Mutations in an antibody Fv modelled against Caspase-1-A

The target is Caspase-1-A from Percomorphaceae, possibly a single domain of it: MAATLMENRTRFVDRCSKEVINQLLDDLLLDGIINDGEKESILEENNSRADKARNLIDVVRMKGDVPSMALINHLQQRDPMLHALLLGL

The starting Fv, numbered sequentially along each chain, is: VH: EVQLQQSGAELVRAGSSVKMSCKASGYTFTRYYINWVKQRPGQGLEWIGYIRAANGETKYNEKFKGKTTLTVDKSSSTAYMQLRSLTSEDSAVYFCARNLGSPFLFVLGYWGQGTTLTVSS VL: DIQMTQTTSSLSASLGDRVTISCRASQDIYKQLNWYQQKPDGTVSLLIYYTSNLASGVPSRFSGSGSGTDYSLTISNLEQEDIATYFCQQYVWLPVTFGGGTKLEIK

Computed backbone of the complex, before any changes:
């Protein structure tokens, strides 16, 4: 799944809304995939929505296939259309 | 050891409601999801939805949205499923199942014994 | 919704046999496939998750494989306790969906 995120990085960055980014960060924090410091860094060290999205997808995909699977599964709840787009539908 | 103890069999009249329970023990209840699964006699398994024990957030299979309500009571480590406007189509065994653990939300690692619901006309 | 098809609904085999149970998805599920065992008493347990990982306590005679739309569960050296119904399940596309089940019997 990490490769799937890499291949679709641009689509995620272009389409992921500010609201969905916040929801995904909370989901990943509750999962223990990211910690409070990583969530804070994504939100506070990136001024634009696109930079937040880039940092989010990059942090997760670099953690490996299982964290990447979790992001994709959470995205289905938060933005089903973007989820389908990332999986090539 | 992880255990999910479900409430006993129910015999109810069509048109009524029923609420069944799933009491969790042997783990930290708020760290996991409880999924619910329906099995009609001689048929396969249907996913109803989940509830996140930490905050009560739910996701439903659209087929069961409006039919079902999932809740939790954190103080008793118990999940509940209410089914309303019962018909004969609701007669089934209902399982609760805990996910394996983060990040495996939909890997159903531990199952309750099932609650048999019979809806009479 | 994603259709999960287990073409073989019932299967008879002898003790010691190697048995393969097939599962096909209506579209790519990216190896996000689990196998469950339901004993005759109705008890359900996880066997395999993410295509090929054995759940805790599952004997090594169980294995899973597949990719894309085609997946399988293999039981080598079949034992009496393996009498059960086996369900595949995908979890990449909501709603979560299960195959119709394959009932395994010892002849």
């Amino acid at each position: 799944m990490a490769a799937t995120l890499m291949e679709n990085r641009t689509r995620f960055v272009d389409r992921c809304s500010k609201e969905v980014i916040n929801q995904l960060l909370d989901d990943l924090l509750l999962d223990g995939i990211i910690n409070d410091g990583e969530k804070e860094s994504i939100l506070e060290e990136n001024n634009s929505r696109a930079d937040k999205a880039r940092n989010l997808i990059d942090v997760v995909r670099m953690k490996g296939d299982v964290p990447s699977m979790a992001l994709i599964n959470h995205l289905q709840q938060r933005d089903p259309m973007l989820h389908a787009l990332l999986l090539g539908l | 050891e992880v255990q999910l103890q479900q409430s006993g069999a129910e015999l109810v009249r069509a048109g009524s409601s029923v609420k069944m329970s799933c009491k969790a023990s042997g783990y930290t209840f708020t760290r996991y999801y409880i999924n619910w699964v329906k099995q009609r006699p001689g048929q396969g398994l249907e996913w109803i939805g989940y509830i996140r024990a930490a905050n009560g957030e739910t996701k439903y299979n659209e087929k069961f949205k409006g039919k079902t309500t999932l809740t939790v009571d954190k103080s008793s480590s118990t999940a509940y499923m209410q089914l309303r406007s019962l018909t004969s189509e609701d007669s089934a065994v209902y399982f609760c199942a805990r996910n394996l653990g983060s990040p495996f939300l939909f890997v159903l690692g531990y199952w309750g014994q099932g609650t048999t619901l019979t809806v009479s006309s | 919704d994603i259709q999960m098809t287990q073409t073989t609904s019932s299967l008879s085999a002898s003790l010691g046999d190697r048995v393969t149970i097939s599962c096909r998805a209506s579209q790519d599920i990216y190896k996000q496939l689990n196998w469950y065992q339901q004993k005759p008493d109705g008890t359900v347990s996880l066997l395999i998750y993410y295509t090929s990982n054995l759940a805790s306590g599952v004997p090594s005679r169980f294995s899973g494989s597949g990719s894309g739309t085609d997946y399988s569960l293999t039981i080598s050296n079949l034992e009496q306790e393996d009498i059960a119904t086996y369900f595949c399940q995908q979890y990449v596309w909501l709603p979560v969906t299960f195959g119709g089940g394959t009932k395994l019997e010892i002849k």

All structures and effects are computed rather than measured, each effect coming from a comparison of predicted interfaces.

VL V92L likely binds on par with the starting design, which remains the incumbent. This CDR-L3 position keeps its backbone hydrogen bond to target His83, and the longer side chain reaches target Leu87 without evident benefit.

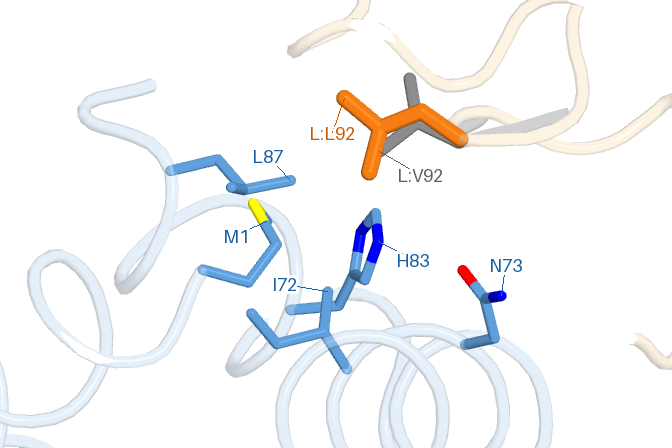
VL V92L near target His83 and Leu87, with the old side chain gray, the new one orange and target residues blue. The close-ups each come from a single predicted structure, whose polar contacts are dashed; the text counts only contacts that most of the models share.

Upon VH A54V/S102P/F104L with VL W93F, the complex is predicted to form more readily, and this variant becomes the incumbent. VH Pro102 rests against target Asp31 without serine's hydrogen bond, and VH Val54 only grazes target Leu30. VH Leu104 keeps target Val66 but loses Met69, while VL Phe93 keeps target His83, Leu87 and Leu89 but loses Ala84. These thinner contacts do not explain the gain, and no single mutation can be credited.

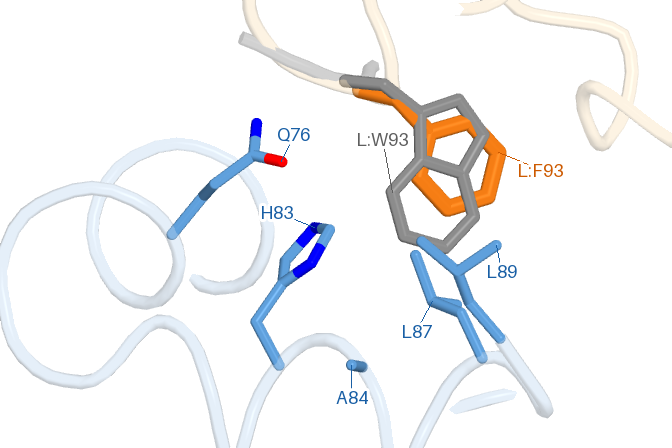
VL W93F with target His83, Ala84, Leu87 and Leu89.

The model indicates that VL I29V leaves the interface about as strong, and it is not retained. Neither side chain at this CDR-L1 position steadily touches the target, although VH Lys59 now meets target Gln77 and VH Leu104 meets target Met69.

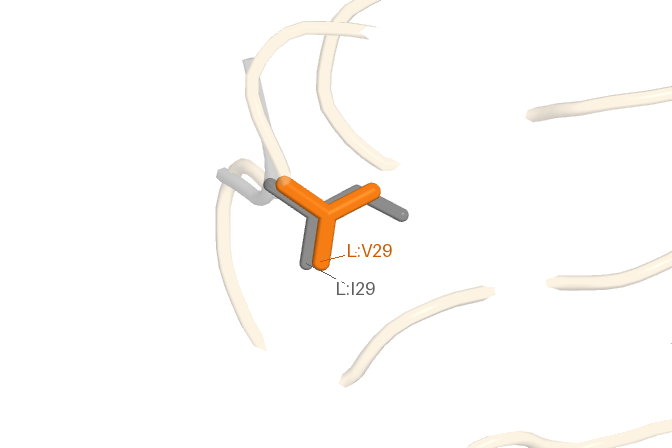
VL I29V, with no target residue close enough to draw.

The VL Q32M variant is predicted to bind far better and becomes the incumbent. Both side chains at this CDR-L1 position lie against target Met1 and Met69, so nonpolar methionine plausibly suits these greasy neighbours better than a polar amide. VL Tyr30, VL Tyr50 and VH Leu105 also gain contact with target Thr4, Asp65 and Asn73, respectively, while VL Val92 loses a backbone hydrogen bond to target Gln76.

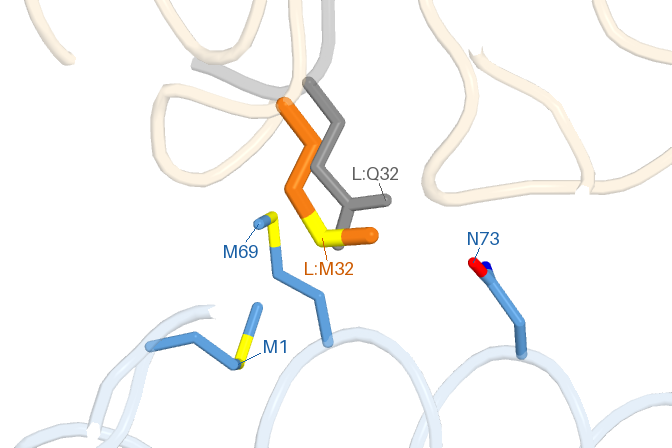
VL Q32M with target Met1, Met69 and Asn73.

VH R52I/P102W/F106L with VL Y91H likely binds far more poorly than the incumbent. In CDR-H2, Arg52 forms salt bridges with target Asp27 and Asp31, hydrogen-bonds to the Asp27 backbone and lies against Leu30, all of which isoleucine forfeits. VH Trp102 scarcely reaches target Asp31, whereas VH Leu106 keeps target Asn73 and VL His91 adds a hydrogen bond to it. The lost charge pairing is a plausible cause, though not isolated here.

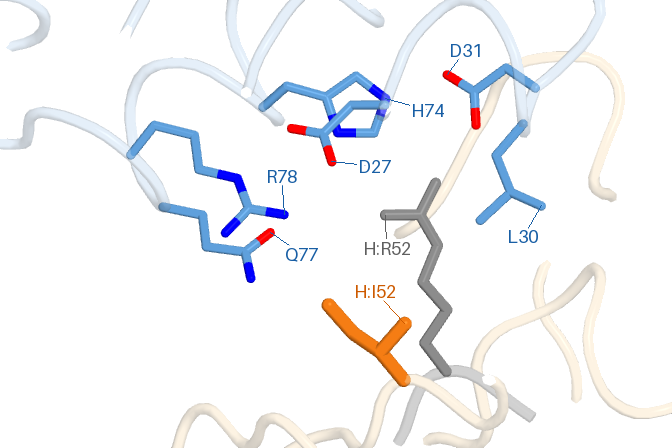
VH R52I with target Asp27, Leu30, Asp31 and Arg78.

Upon VH V54I/E57Q/F106Q with VL L94Q, the modelled complex forms far less readily. Neutral VH Gln57 gives up glutamate's salt bridge with target Arg78, although it also removes a like charge near target Asp27. VH Gln106 loses target Asn73, VH Ile54 makes no steady contact, and VL Gln94 preserves leucine's contacts with target Gln76. The lost salt bridge or aromatic packing may be responsible.

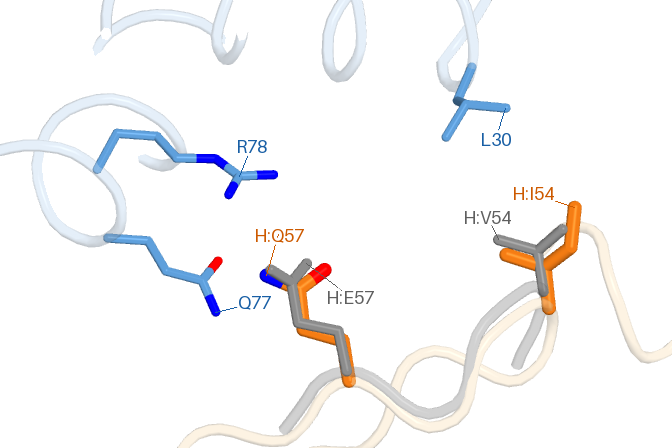
VH E57Q and V54I with target Leu30, Gln77 and Arg78.

According to the model, VH R52S weakens the interface. Short, uncharged serine makes no steady target contact. This single mutation suggests that arginine's pairing with target Asp27 and Asp31, together with its packing on Leu30, outweighs any repulsion from nearby target Arg78.

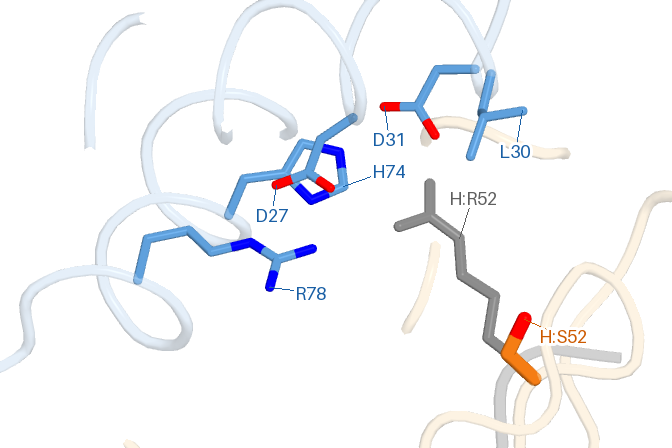
VH R52S with target Asp27, Leu30, Asp31 and Arg78.

Against the incumbent, predicted binding of the VH L105S variant is far worse. Leucine in CDR-H3 rests on target Asn73, which serine hardly reaches, and VH Arg52 loses its hydrogen bond to the target Asp27 backbone. The penalty is large for so modest a contact, so leucine may also support the loop's shape.

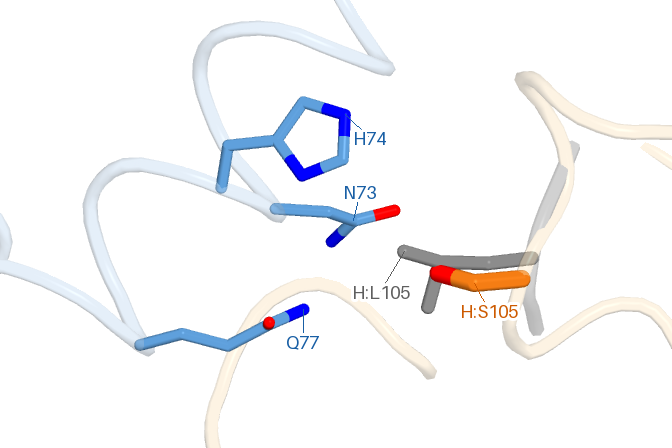
VH L105S with target Asn73, His74 and Gln77.

VH R52N is likely a poorer binder than the incumbent. Like serine, asparagine makes no steady target contact, and VH Leu105 again loses target Asn73. A short, neutral hydrogen-bonding group apparently cannot replace a long cation between the target's aspartates.

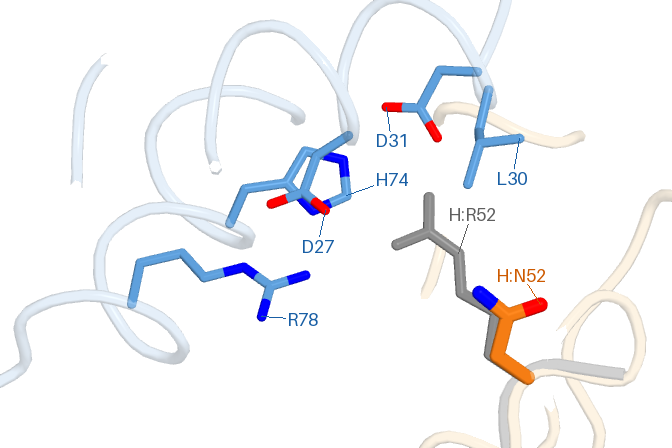
VH R52N with target Asp27, Leu30, Asp31 and Arg78.

Upon VH R52K/F106S with VL Y30T/F93H, the complex is predicted to form far less readily, and no reliable binding mode emerges. Lysine keeps the charge but lacks arginine's forked hydrogen-bonding group. The other mutations replace rings that contact target Asn73 (VH Phe106), Met1, Thr4 and Leu87 (VL Tyr30), and His83, Leu87 and Gly88 (VL Phe93). Smaller, more polar residues may cover these surfaces poorly, but lysine cannot be judged separately.

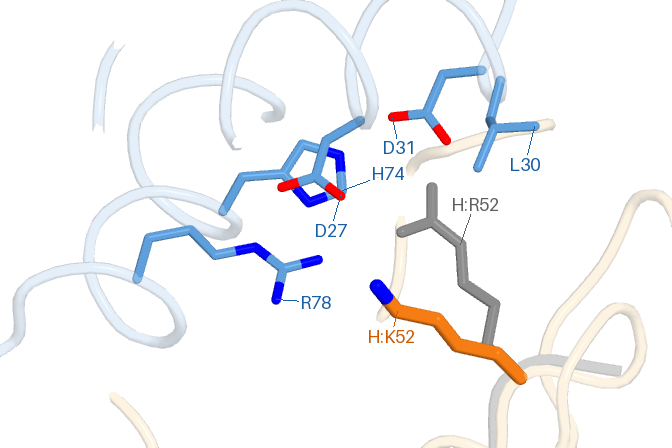
VH R52K, overlaid on the incumbent's pose, with target Asp27, Leu30 and Asp31.

The model indicates that VH P103T/L105R with VL Y91H/L94P greatly weakens the interface, leaving the Fv's placement uncertain. In the incumbent, VH Pro103 lies against target Ile33 and Val66, VH Leu105 against Asn73, VL Tyr91 against Met69 and VL Leu94 against Gln76. Altering both CDR3 loops, with one proline removed and another introduced, may disturb their conformations.

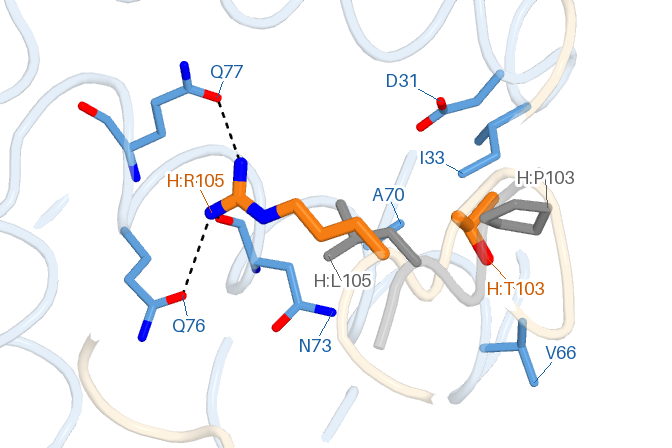
VH P103T and L105R with target Ile33, Val66, Asn73 and Gln77.

The VL L94Q variant is predicted to bind better and becomes the incumbent. Glutamine retains the packing and backbone hydrogen bond with target Gln76 and adds a hydrogen bond to the target Asn73 backbone, suggesting that an amide suits this polar patch. The earlier loss in a variant containing L94Q therefore probably arose from its VH mutations. VH Leu105 leaves target Asn73 here, so that contact alone is unlikely to explain the cost of L105S.

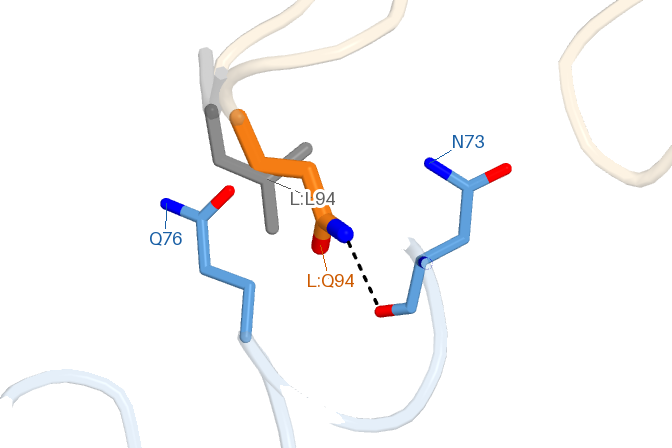
VL L94Q with target Asn73 and Gln76.

VH P103Q likely binds on par with the incumbent and is not retained. Glutamine covers target Ile33 and Val66 as proline does, suggesting that the ring is dispensable. VH Val54 gains contact with target Leu30, while VH Pro102 loses target Asp31.

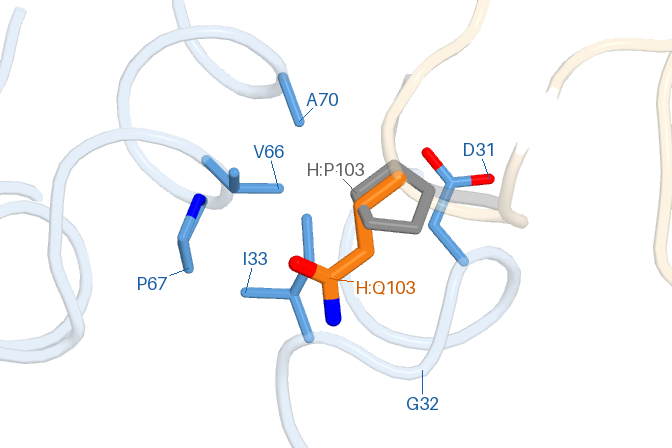
VH P103Q with target Asp31, Ile33 and Val66.

Upon VH A53V/L105R with VL V92L/Q94L, the modelled complex forms less readily. VH Arg105 lies against target Asn73 and His74 and hydrogen-bonds to His74 and Gln77, VL Leu92 reaches target Leu87, and VH Val53, like alanine, makes no steady contact. However, VL Leu94 loses both hydrogen bonds to target Asn73 and Gln76. Reversing that favorable mutation plausibly contributes, and the added contacts do not compensate.

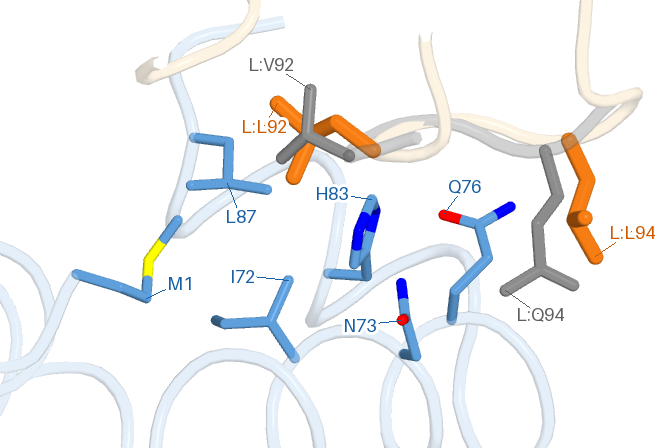
VL V92L and Q94L with target Asn73, Gln76, His83 and Leu87.

According to the model, VH R52Y with VL Y91V/F93S/Q94T greatly weakens the interface, and no dependable arrangement is found. The variant removes the cation facing target Asp27 and Asp31, the rings against target Met69 and Leu87, and the amide reaching target Asn73. Their individual costs cannot be separated.

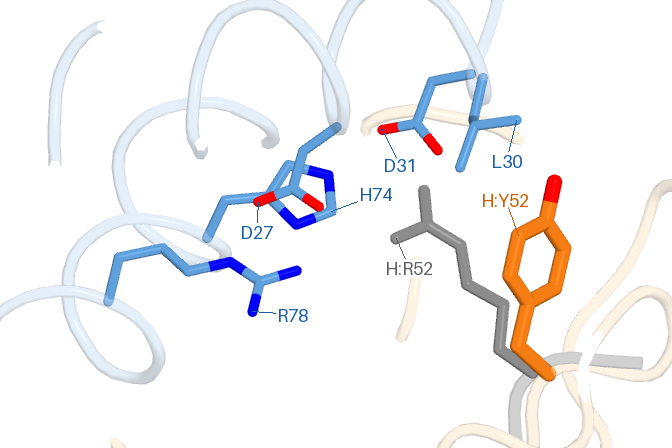
VH R52Y, overlaid on the incumbent's pose, with target Asp27, Leu30 and Asp31.

The best design carries VH A54V/S102P/F104L and VL Q32M/W93F/L94Q, and is predicted to bind far better than the start, with a confidently modelled interface: VH: EVQLQQSGAELVRAGSSVKMSCKASGYTFTRYYINWVKQRPGQGLEWIGYIRAVNGETKYNEKFKGKTTLTVDKSSSTAYMQLRSLTSEDSAVYFCARNLGPPLLFVLGYWGQGTTLTVSS VL: DIQMTQTTSSLSASLGDRVTISCRASQDIYKMLNWYQQKPDGTVSLLIYYTSNLASGVPSRFSGSGSGTDYSLTISNLEQEDIATYFCQQYVFQPVTFGGGTKLEIK

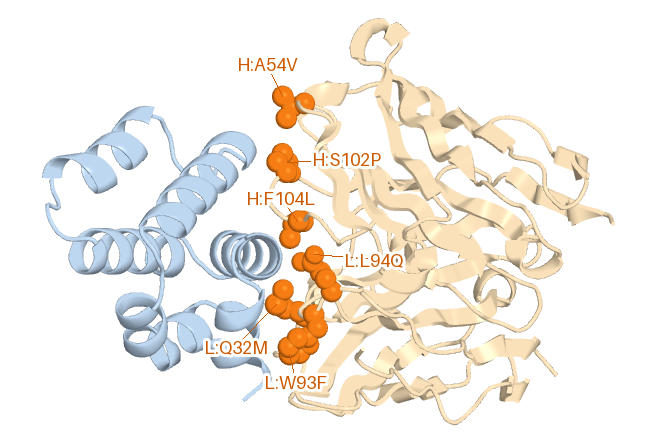
The final complex, with the target pale blue, the binder pale orange and mutated side chains as orange spheres.

For this target, the predictions favor arginine at VH 52 facing target Asp27 and Asp31, methionine at VL 32 against target Met1 and Met69, and glutamine at VL 94 beside target Asn73 and Gln76. They also favor leucine over serine at VH 105. Evidence from combined mutations more tentatively supports VH Glu57 opposite target Arg78, and aromatic rings at VH 106 and VL 30, 91 and 93, covering target Asn73, Met69 and Leu87. VL 29, VL 92 and VH 103 tolerate the single substitutions tried. The changes to avoid are short neutral residues at VH 52, serine at VH 105 and the removal of several aromatic contacts at once.